# Shaping a nanobody against ribosomal protein eL22

The target was large ribosomal subunit protein eL22 from Oligohymenophorea, possibly a single domain of it: MSFRKKTKQVKKVNLGFKIDCSQPVEDKVILIGEFAEFLKSKIKVGGKLGNLGENITISNDDKKINVQSTIPFSKRYLKYLTKKYLKKQDLRNYLYVTSSDKNSYQLRYFNIQQDQAE

The starting nanobody (VHH) was: DVQLVESGGGLVQPGGSLRLSCAASGFTSSREVLGWFRQAPGKEREFIGTILVPTGITWYAVSEKGRFTISRDNSKNTLYLQMNSLRPEDTAVYYCARLSFFTSSNSADYWGQGTLVTVSS

Predicted complex (target, then binder):
């Protein structure tokens, strides 16, 4: 048996979160890659922006964001950042963030008139 | 196959109103972003706003301050621009366009022929 080095403790958690952006992506309201890059740039680790390292991984498919974390990361923090993105894109009047599952959010449209613009 | 045909332009007095129409064909039943632009003589093309075909949600240029309203008629595949409180500086050729992105005025990839609006006494 090989000797085991007593070193700093590895990351203690395995957290996964999802943001379902299906509707606004299909409608050409959100570019999923742009949203993923925003999250990479705005997540703070140790009080510093843009330093995700191996602790937090942001990935996406066509319509959903995936966030994996090996350090403490709250679902509420992800909601905050998502709202920040919507505000940056002038979409807060159109879209809101709602919980769709224990570890998931969904972007949904507010109730608006169908056959008329506002 | 894709066609955008504007109509309803003409001469109108200052303070008047006018409604422009854009007959859209070839894609009106799909998820599309449509919009209105205008170009005054000797000026750069100016963005007015966009509309999502599936939902009717609109997005307007920051400079647009509520005199213009974009709408659509689902049953007739028609996009509208309602213009109120018209001023001489609103004189321009008005274009209907398809855009590839809802909040990007630089994403227009197909244009109609345009309809002239003249605001003059």

The site combined two target surfaces. On one, acidic E26 and D27 ended a helix, followed by a loop carrying K28 and hydrophobic V29, I30 and L31. The other included helical Q89, loop residues D90, L91, Y94 and I112, and Y109 on a strand.

All structures and binding effects here came from a structure prediction model, and none was measured at the bench. Numbering is sequential along each chain rather than by an antibody scheme. Mutations were always in the nanobody, and each step was compared with its parent, the best design so far.

## Step 1: P54R

P54 sat in CDR2, with unknown contacts because the starting nanobody could not be placed reliably on the target. Arginine increased predicted affinity greatly and was kept. R54 formed a salt bridge with target D27, a charge pairing unavailable to proline that probably helped anchor the complex.

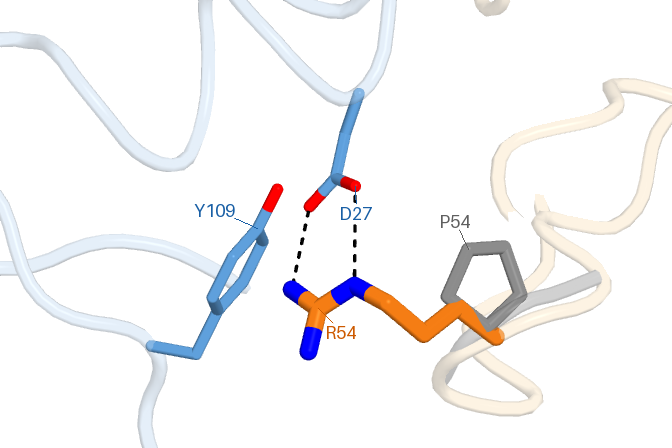
P54R is shown near target D27 and Y109, with the old side chain gray, the new one orange and target residues blue. Here and below, any dashes link polar atoms that lie close in one sampled model; some don't hold up in repeat predictions, and the text doesn't count them.

## Step 2: F101L

In CDR3, F101 lay against target K28, V29, I30 and L31. The leucine variant was a better predicted binder and became the parent. L101 gave up K28 but held the hydrophobic residues, while nanobody W59 and F102 gained contact with target Y94. The smaller nonpolar side chain may have let the surrounding loops settle closer.

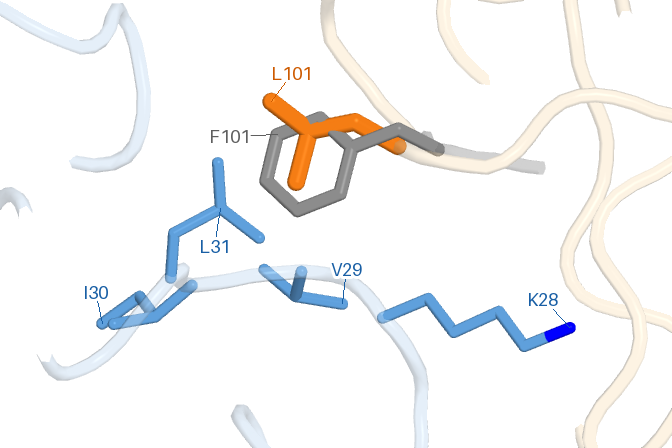
F101L is shown beside target K28, V29, I30 and L31.

## Step 3: R54N and F102L

R54 paired with target D27, while F102 in CDR3 touched target V29 and Y94 and shared a backbone hydrogen bond with K28. Predicted affinity decreased sharply, and the pair was discarded. No reliable binding orientation remained. Removing the charge, the aromatic ring or both could have been responsible.

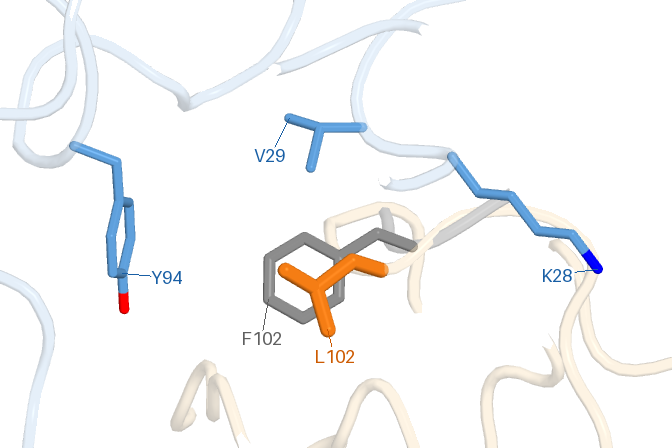
F102L is shown with target K28, V29 and Y94.

## Step 4: T103V

T103 in CDR3 rested against target L91, and valine exchanged its hydroxyl for a methyl group. The result was a poorer predicted binder, so threonine stayed. V103 still reached L91, but nanobody L101 lost target I30. With side-chain size nearly unchanged, the hydroxyl may have mattered for positioning the loop.

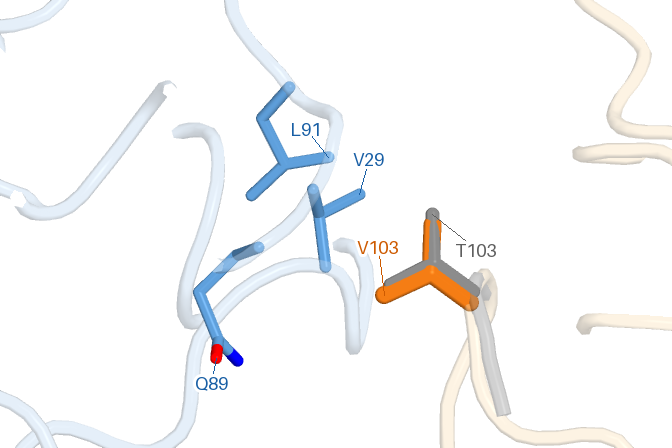
T103V is shown near target V29, Q89 and L91.

## Step 5: R54S, I57L and L101S

R54 held target D27, I57 in CDR2 leaned on target Y94 and Y109, and L101 covered target V29 through L31. The triple mutant was a far poorer predicted binder and was dropped. Its placement was uncertain. The serines removed both a charge and hydrophobic bulk, a plausible cause, though I57L could not be judged separately.

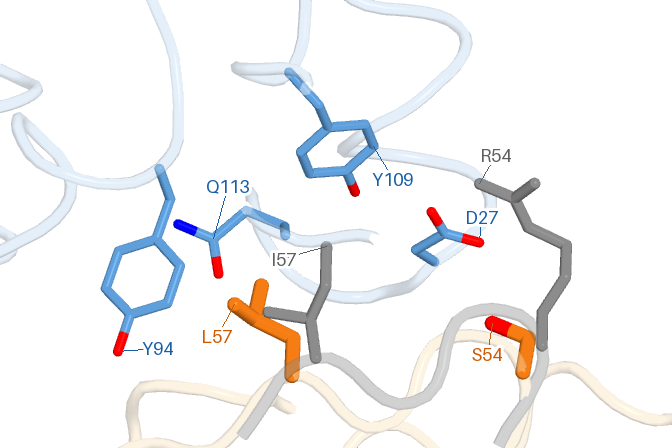
I57L and R54S are shown with target D27, Y94 and Y109.

## Step 6: R31E and L52Y

R31 in CDR1 formed salt bridges with target E26 and D27, and L52 in CDR2 contacted target V29. A large decrease in predicted affinity left the parent in place. The model no longer settled on a complex. Glutamate probably repelled the acidic patch, and tyrosine may have crowded V29.

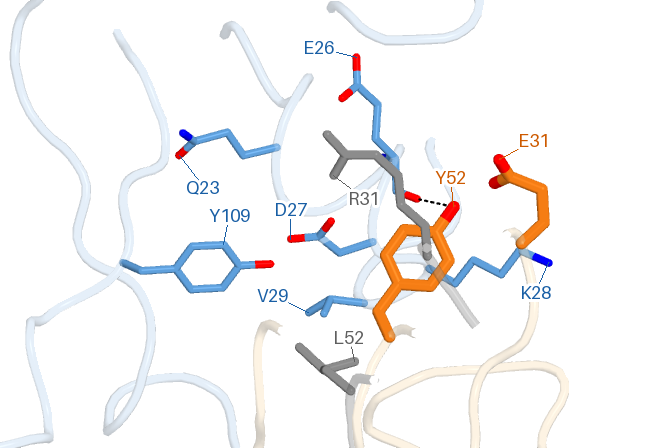
L52Y and R31E are shown near target E26, D27 and V29.

## Step 7: L101F and F102Y

L101 lay along target V29 through L31, and the F102 ring met target V29 and Y94. Predicted affinity decreased steeply, and neither mutation was retained. The binding mode became uncertain. F101 had allowed a defined complex after step 1, and this variant differed from that design only by F102Y. The added hydroxyl perhaps suited the largely nonpolar surroundings poorly.

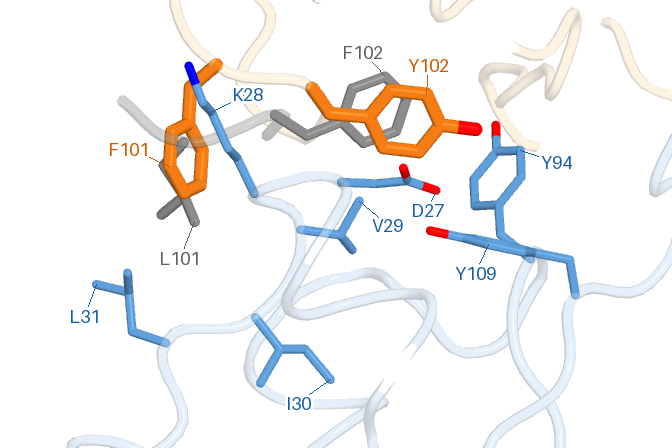
L101F and F102Y are shown with target K28 through L31 and Y94.

## Step 8: L52A, V53W and S100A

L52 touched target V29, its neighbor V53 had no consistent partner, and S100 in CDR3 only grazed target K28. Together the mutations increased predicted affinity, and all were carried forward. A52 merely brushed V29, W53 found no lasting contact, and A100 stayed marginal. Nanobody T55 gained target Y109 and F102 gained L91, while W59 lost target Y94 and its hydrogen bond to D90. Less bulk at position 52 may have allowed this reseating, but no mutation was tested alone.

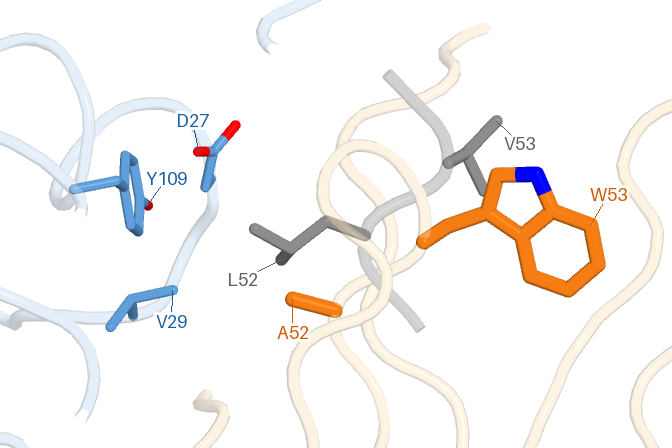
L52A and V53W are shown near target D27, V29 and Y109.

## Step 9: I57P

I57 now sat against target Y94. Proline made a much poorer predicted binder and was rejected. No dependable complex emerged. Proline restricts the backbone and removes its amide hydrogen, so it may have distorted CDR2 as well as sacrificing isoleucine's packing.

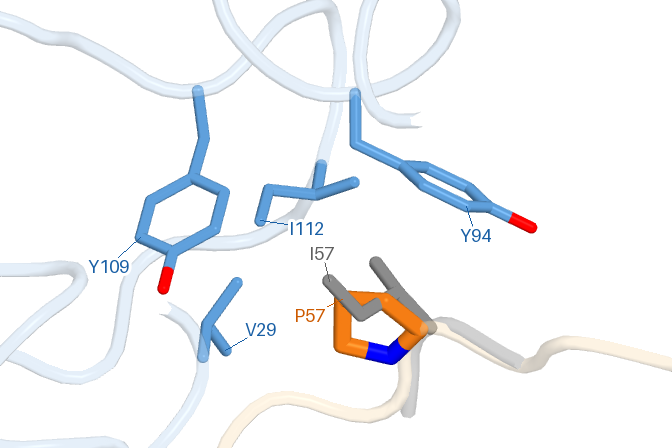
I57P is overlaid on the earlier design's pose, near target V29, Y94, Y109 and I112.

## Step 10: L99E and T103V

L99 in CDR3 skimmed target K28. In this parent, T103 touched target L91 and hydrogen-bonded to Q89. Predicted affinity decreased greatly, so the parent stood. The variant could not be positioned with confidence. Valine lacked the hydrogen-bonding hydroxyl and had already been unfavorable alone, while a charge at position 99 may have further unsettled the loop.

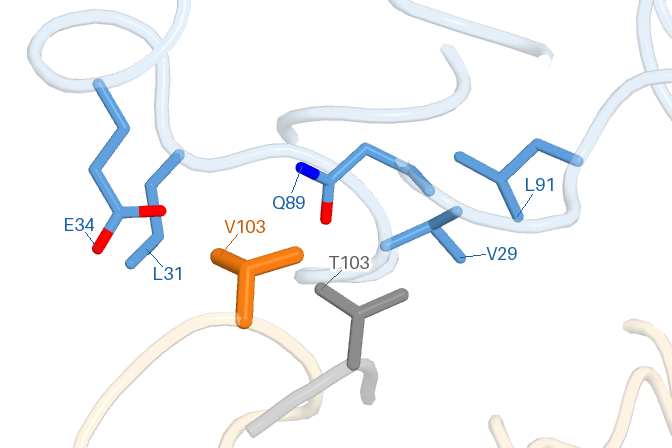
T103V is shown with target L31, E34, Q89 and L91.

## Step 11: V33E, T58L and L101E

V33 in CDR1 contacted target K28, T58 in CDR2 made a backbone hydrogen bond to target Y94, and L101 met target I30 and L31. This was a far poorer predicted binder and was set aside. Its interface could not be defined. Placing a carboxylate against the hydrophobic loop was a likely cost, although any of the mutations could have contributed.

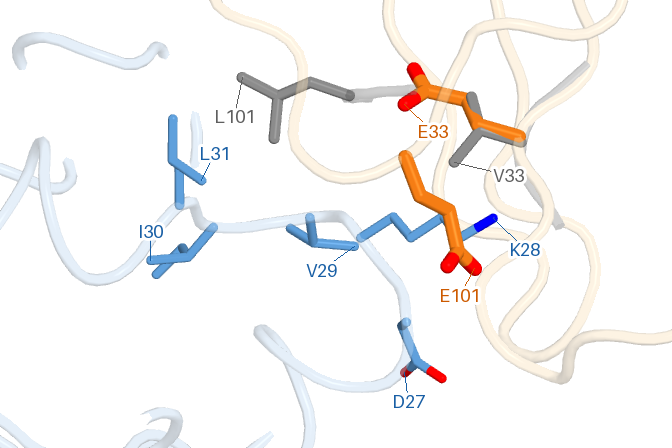
L101E and V33E are overlaid on the earlier design's pose, beside target D27 through L31.

## Step 12: S29L and A100L

Nanobody S29 in CDR1 had no persistent target contact, and A100 lay at the fringe of target K28. Predicted affinity increased, making this the new parent. Neither leucine engaged the target any further, but nanobody W59 regained its hydrogen bond to target D90 and also rested against it. The effect seemed indirect, since contacts at the mutated positions did not explain it.

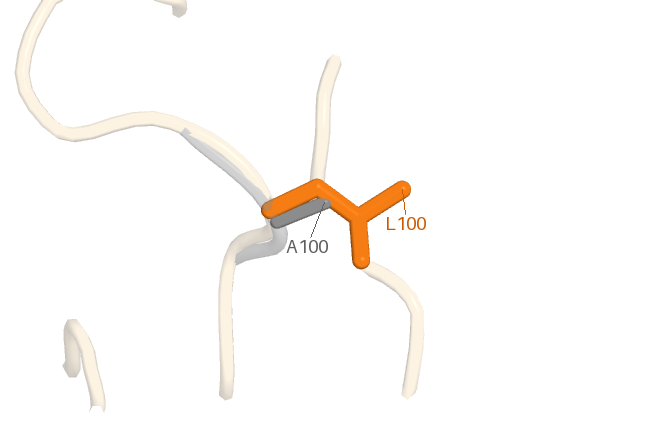
A100L is shown, with no target residue close enough to draw.

## Step 13: L100E

L100 made only glancing contact with target K28. With glutamate, predicted affinity was essentially unchanged, and leucine stayed. E100 was equally peripheral and formed no salt bridge with the lysine. This position apparently did not depend on hydrophobic contact with the target.

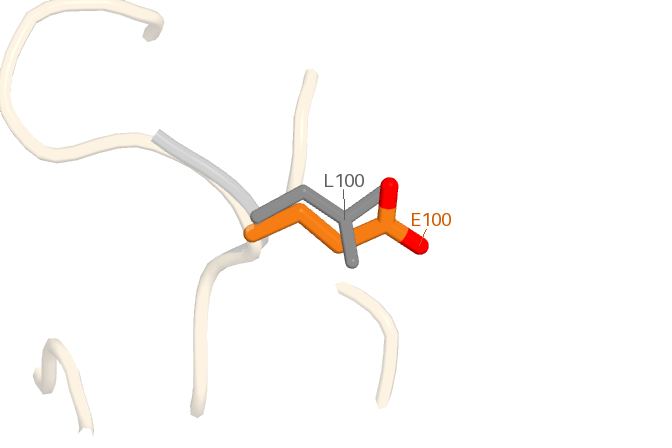
L100E is shown, with no target residue within drawing range.

## Step 14: A52L, I57L and W59M

Within CDR2, A52 brushed target V29, I57 contacted Y94 and I112, and W59 hydrogen-bonded to D90. The combination decreased predicted affinity greatly and was not kept. L52 reached target D27, V29 and Y109, L57 traded I112 for Y109, and M59 touched Y94 instead of D90. Nanobody V33, L101 and F102 lost target K28, I30 and L91, respectively. Restored bulk at position 52 may have displaced the other loops, and methionine could not replace tryptophan as a hydrogen-bond donor.

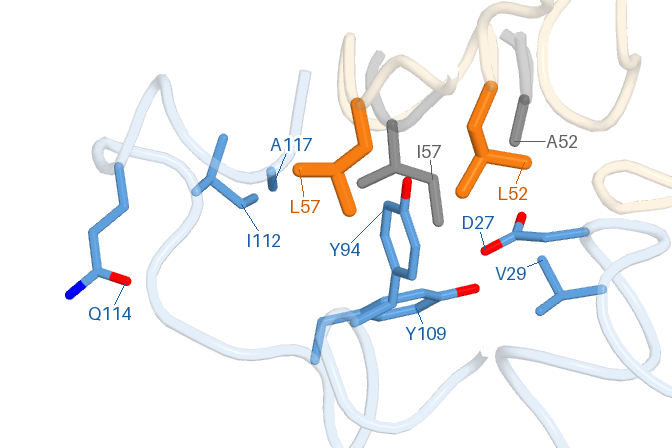
I57L and A52L are shown with target D27, V29, Y94, Y109 and I112.

## Step 15: T55Y, G56Y and L101W

In CDR2, T55 touched target Y109 and G56 had no regular partner, while L101 in CDR3 spanned target V29 through L31. The aromatic replacements gave a much poorer predicted binder and were abandoned. Y55 added target D27 and I112, Y56 grazed Y94, W101 exchanged V29 for K28, and I57 gained Y109. However, nanobody R31 lost its salt bridge to target D27, F102 lost Y94, and T103 lost L91. The large rings probably made their contacts at the expense of the existing fit.

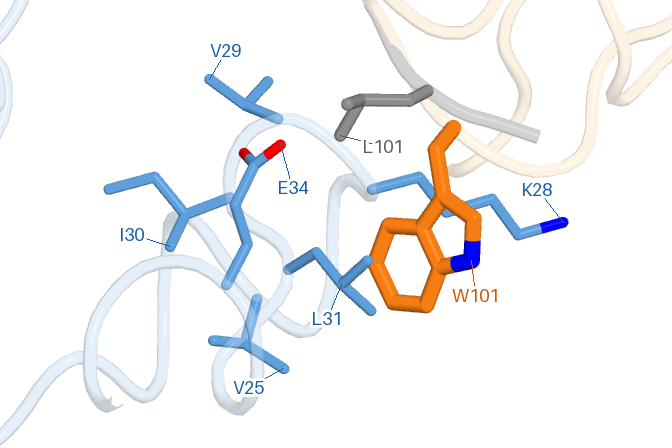
L101W is shown near target K28 through L31 and E34.

## Step 16: F102I and T103R

F102 nestled among target V29, L91 and Y94, and T103 also touched L91. Predicted affinity decreased by a wide margin, and the parent was retained. I102 kept target V29 and the backbone bond to K28 but lost L91 and Y94. R103 left L91 to hydrogen-bond with target Q89, and nanobody W59 lost its bond to D90. The new polar contacts apparently could not compensate for these losses.

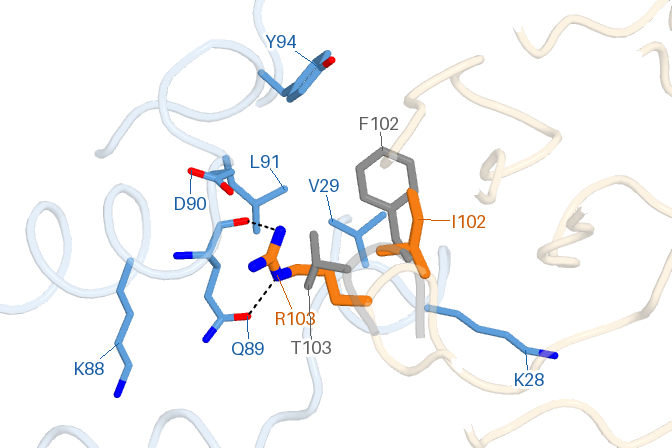
F102I and T103R are shown with target K28, V29, Q89, L91 and Y94.

## The final design and what eL22 favors

The best design came from step 12 and carried S29L, L52A, V53W, P54R, S100L and F101L. It was a far better predicted binder than the start, with a confidently modelled interface.

Its sequence was: DVQLVESGGGLVQPGGSLRLSCAASGFTLSREVLGWFRQAPGKEREFIGTIAWRTGITWYAVSEKGRFTISRDNSKNTLYLQMNSLRPEDTAVYYCARLLLFTSSNSADYWGQGTLVTVSS

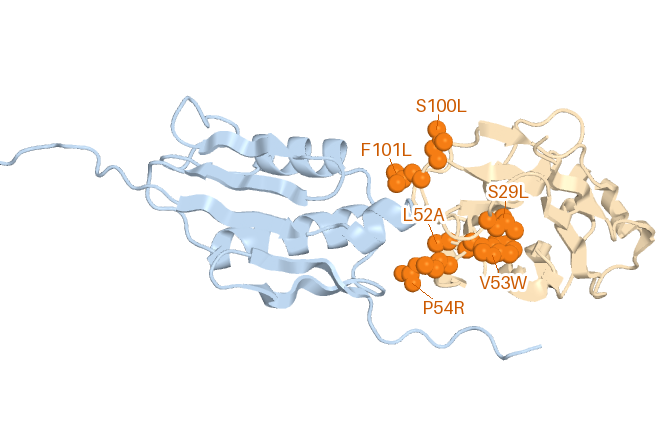
The final complex is shown with the target pale blue, the nanobody pale orange and side chains differing from the start as orange spheres.

The predictions favored complementary charges beside a closely fitted hydrophobic patch. Nanobody R31 and R54 met the acidic target surface at E26 and D27, while nanobody E32 paired with target K28 and V33 rested against it. Arginine at position 54 gave the clearest single gain.

In CDR3, they favored a medium-sized nonpolar leucine at 101 over target V29 through L31, phenylalanine at 102 among V29, L91 and Y94, and small, hydroxyl-bearing threonine at 103. In CDR2, the preferred arrangement had a small residue at 52, T55 against target Y109, I57 and the T58 backbone at Y94, and W59 bonded to D90, though this evidence came mostly from combined mutations. Position 100 accepted leucine or glutamate.

The predictions argued against proline at 57, tyrosine at 102 and valine at 103. They also disfavored combinations that removed either interface arginine, made position 101 polar, or crowded the interface with larger side chains, even when new contacts appeared.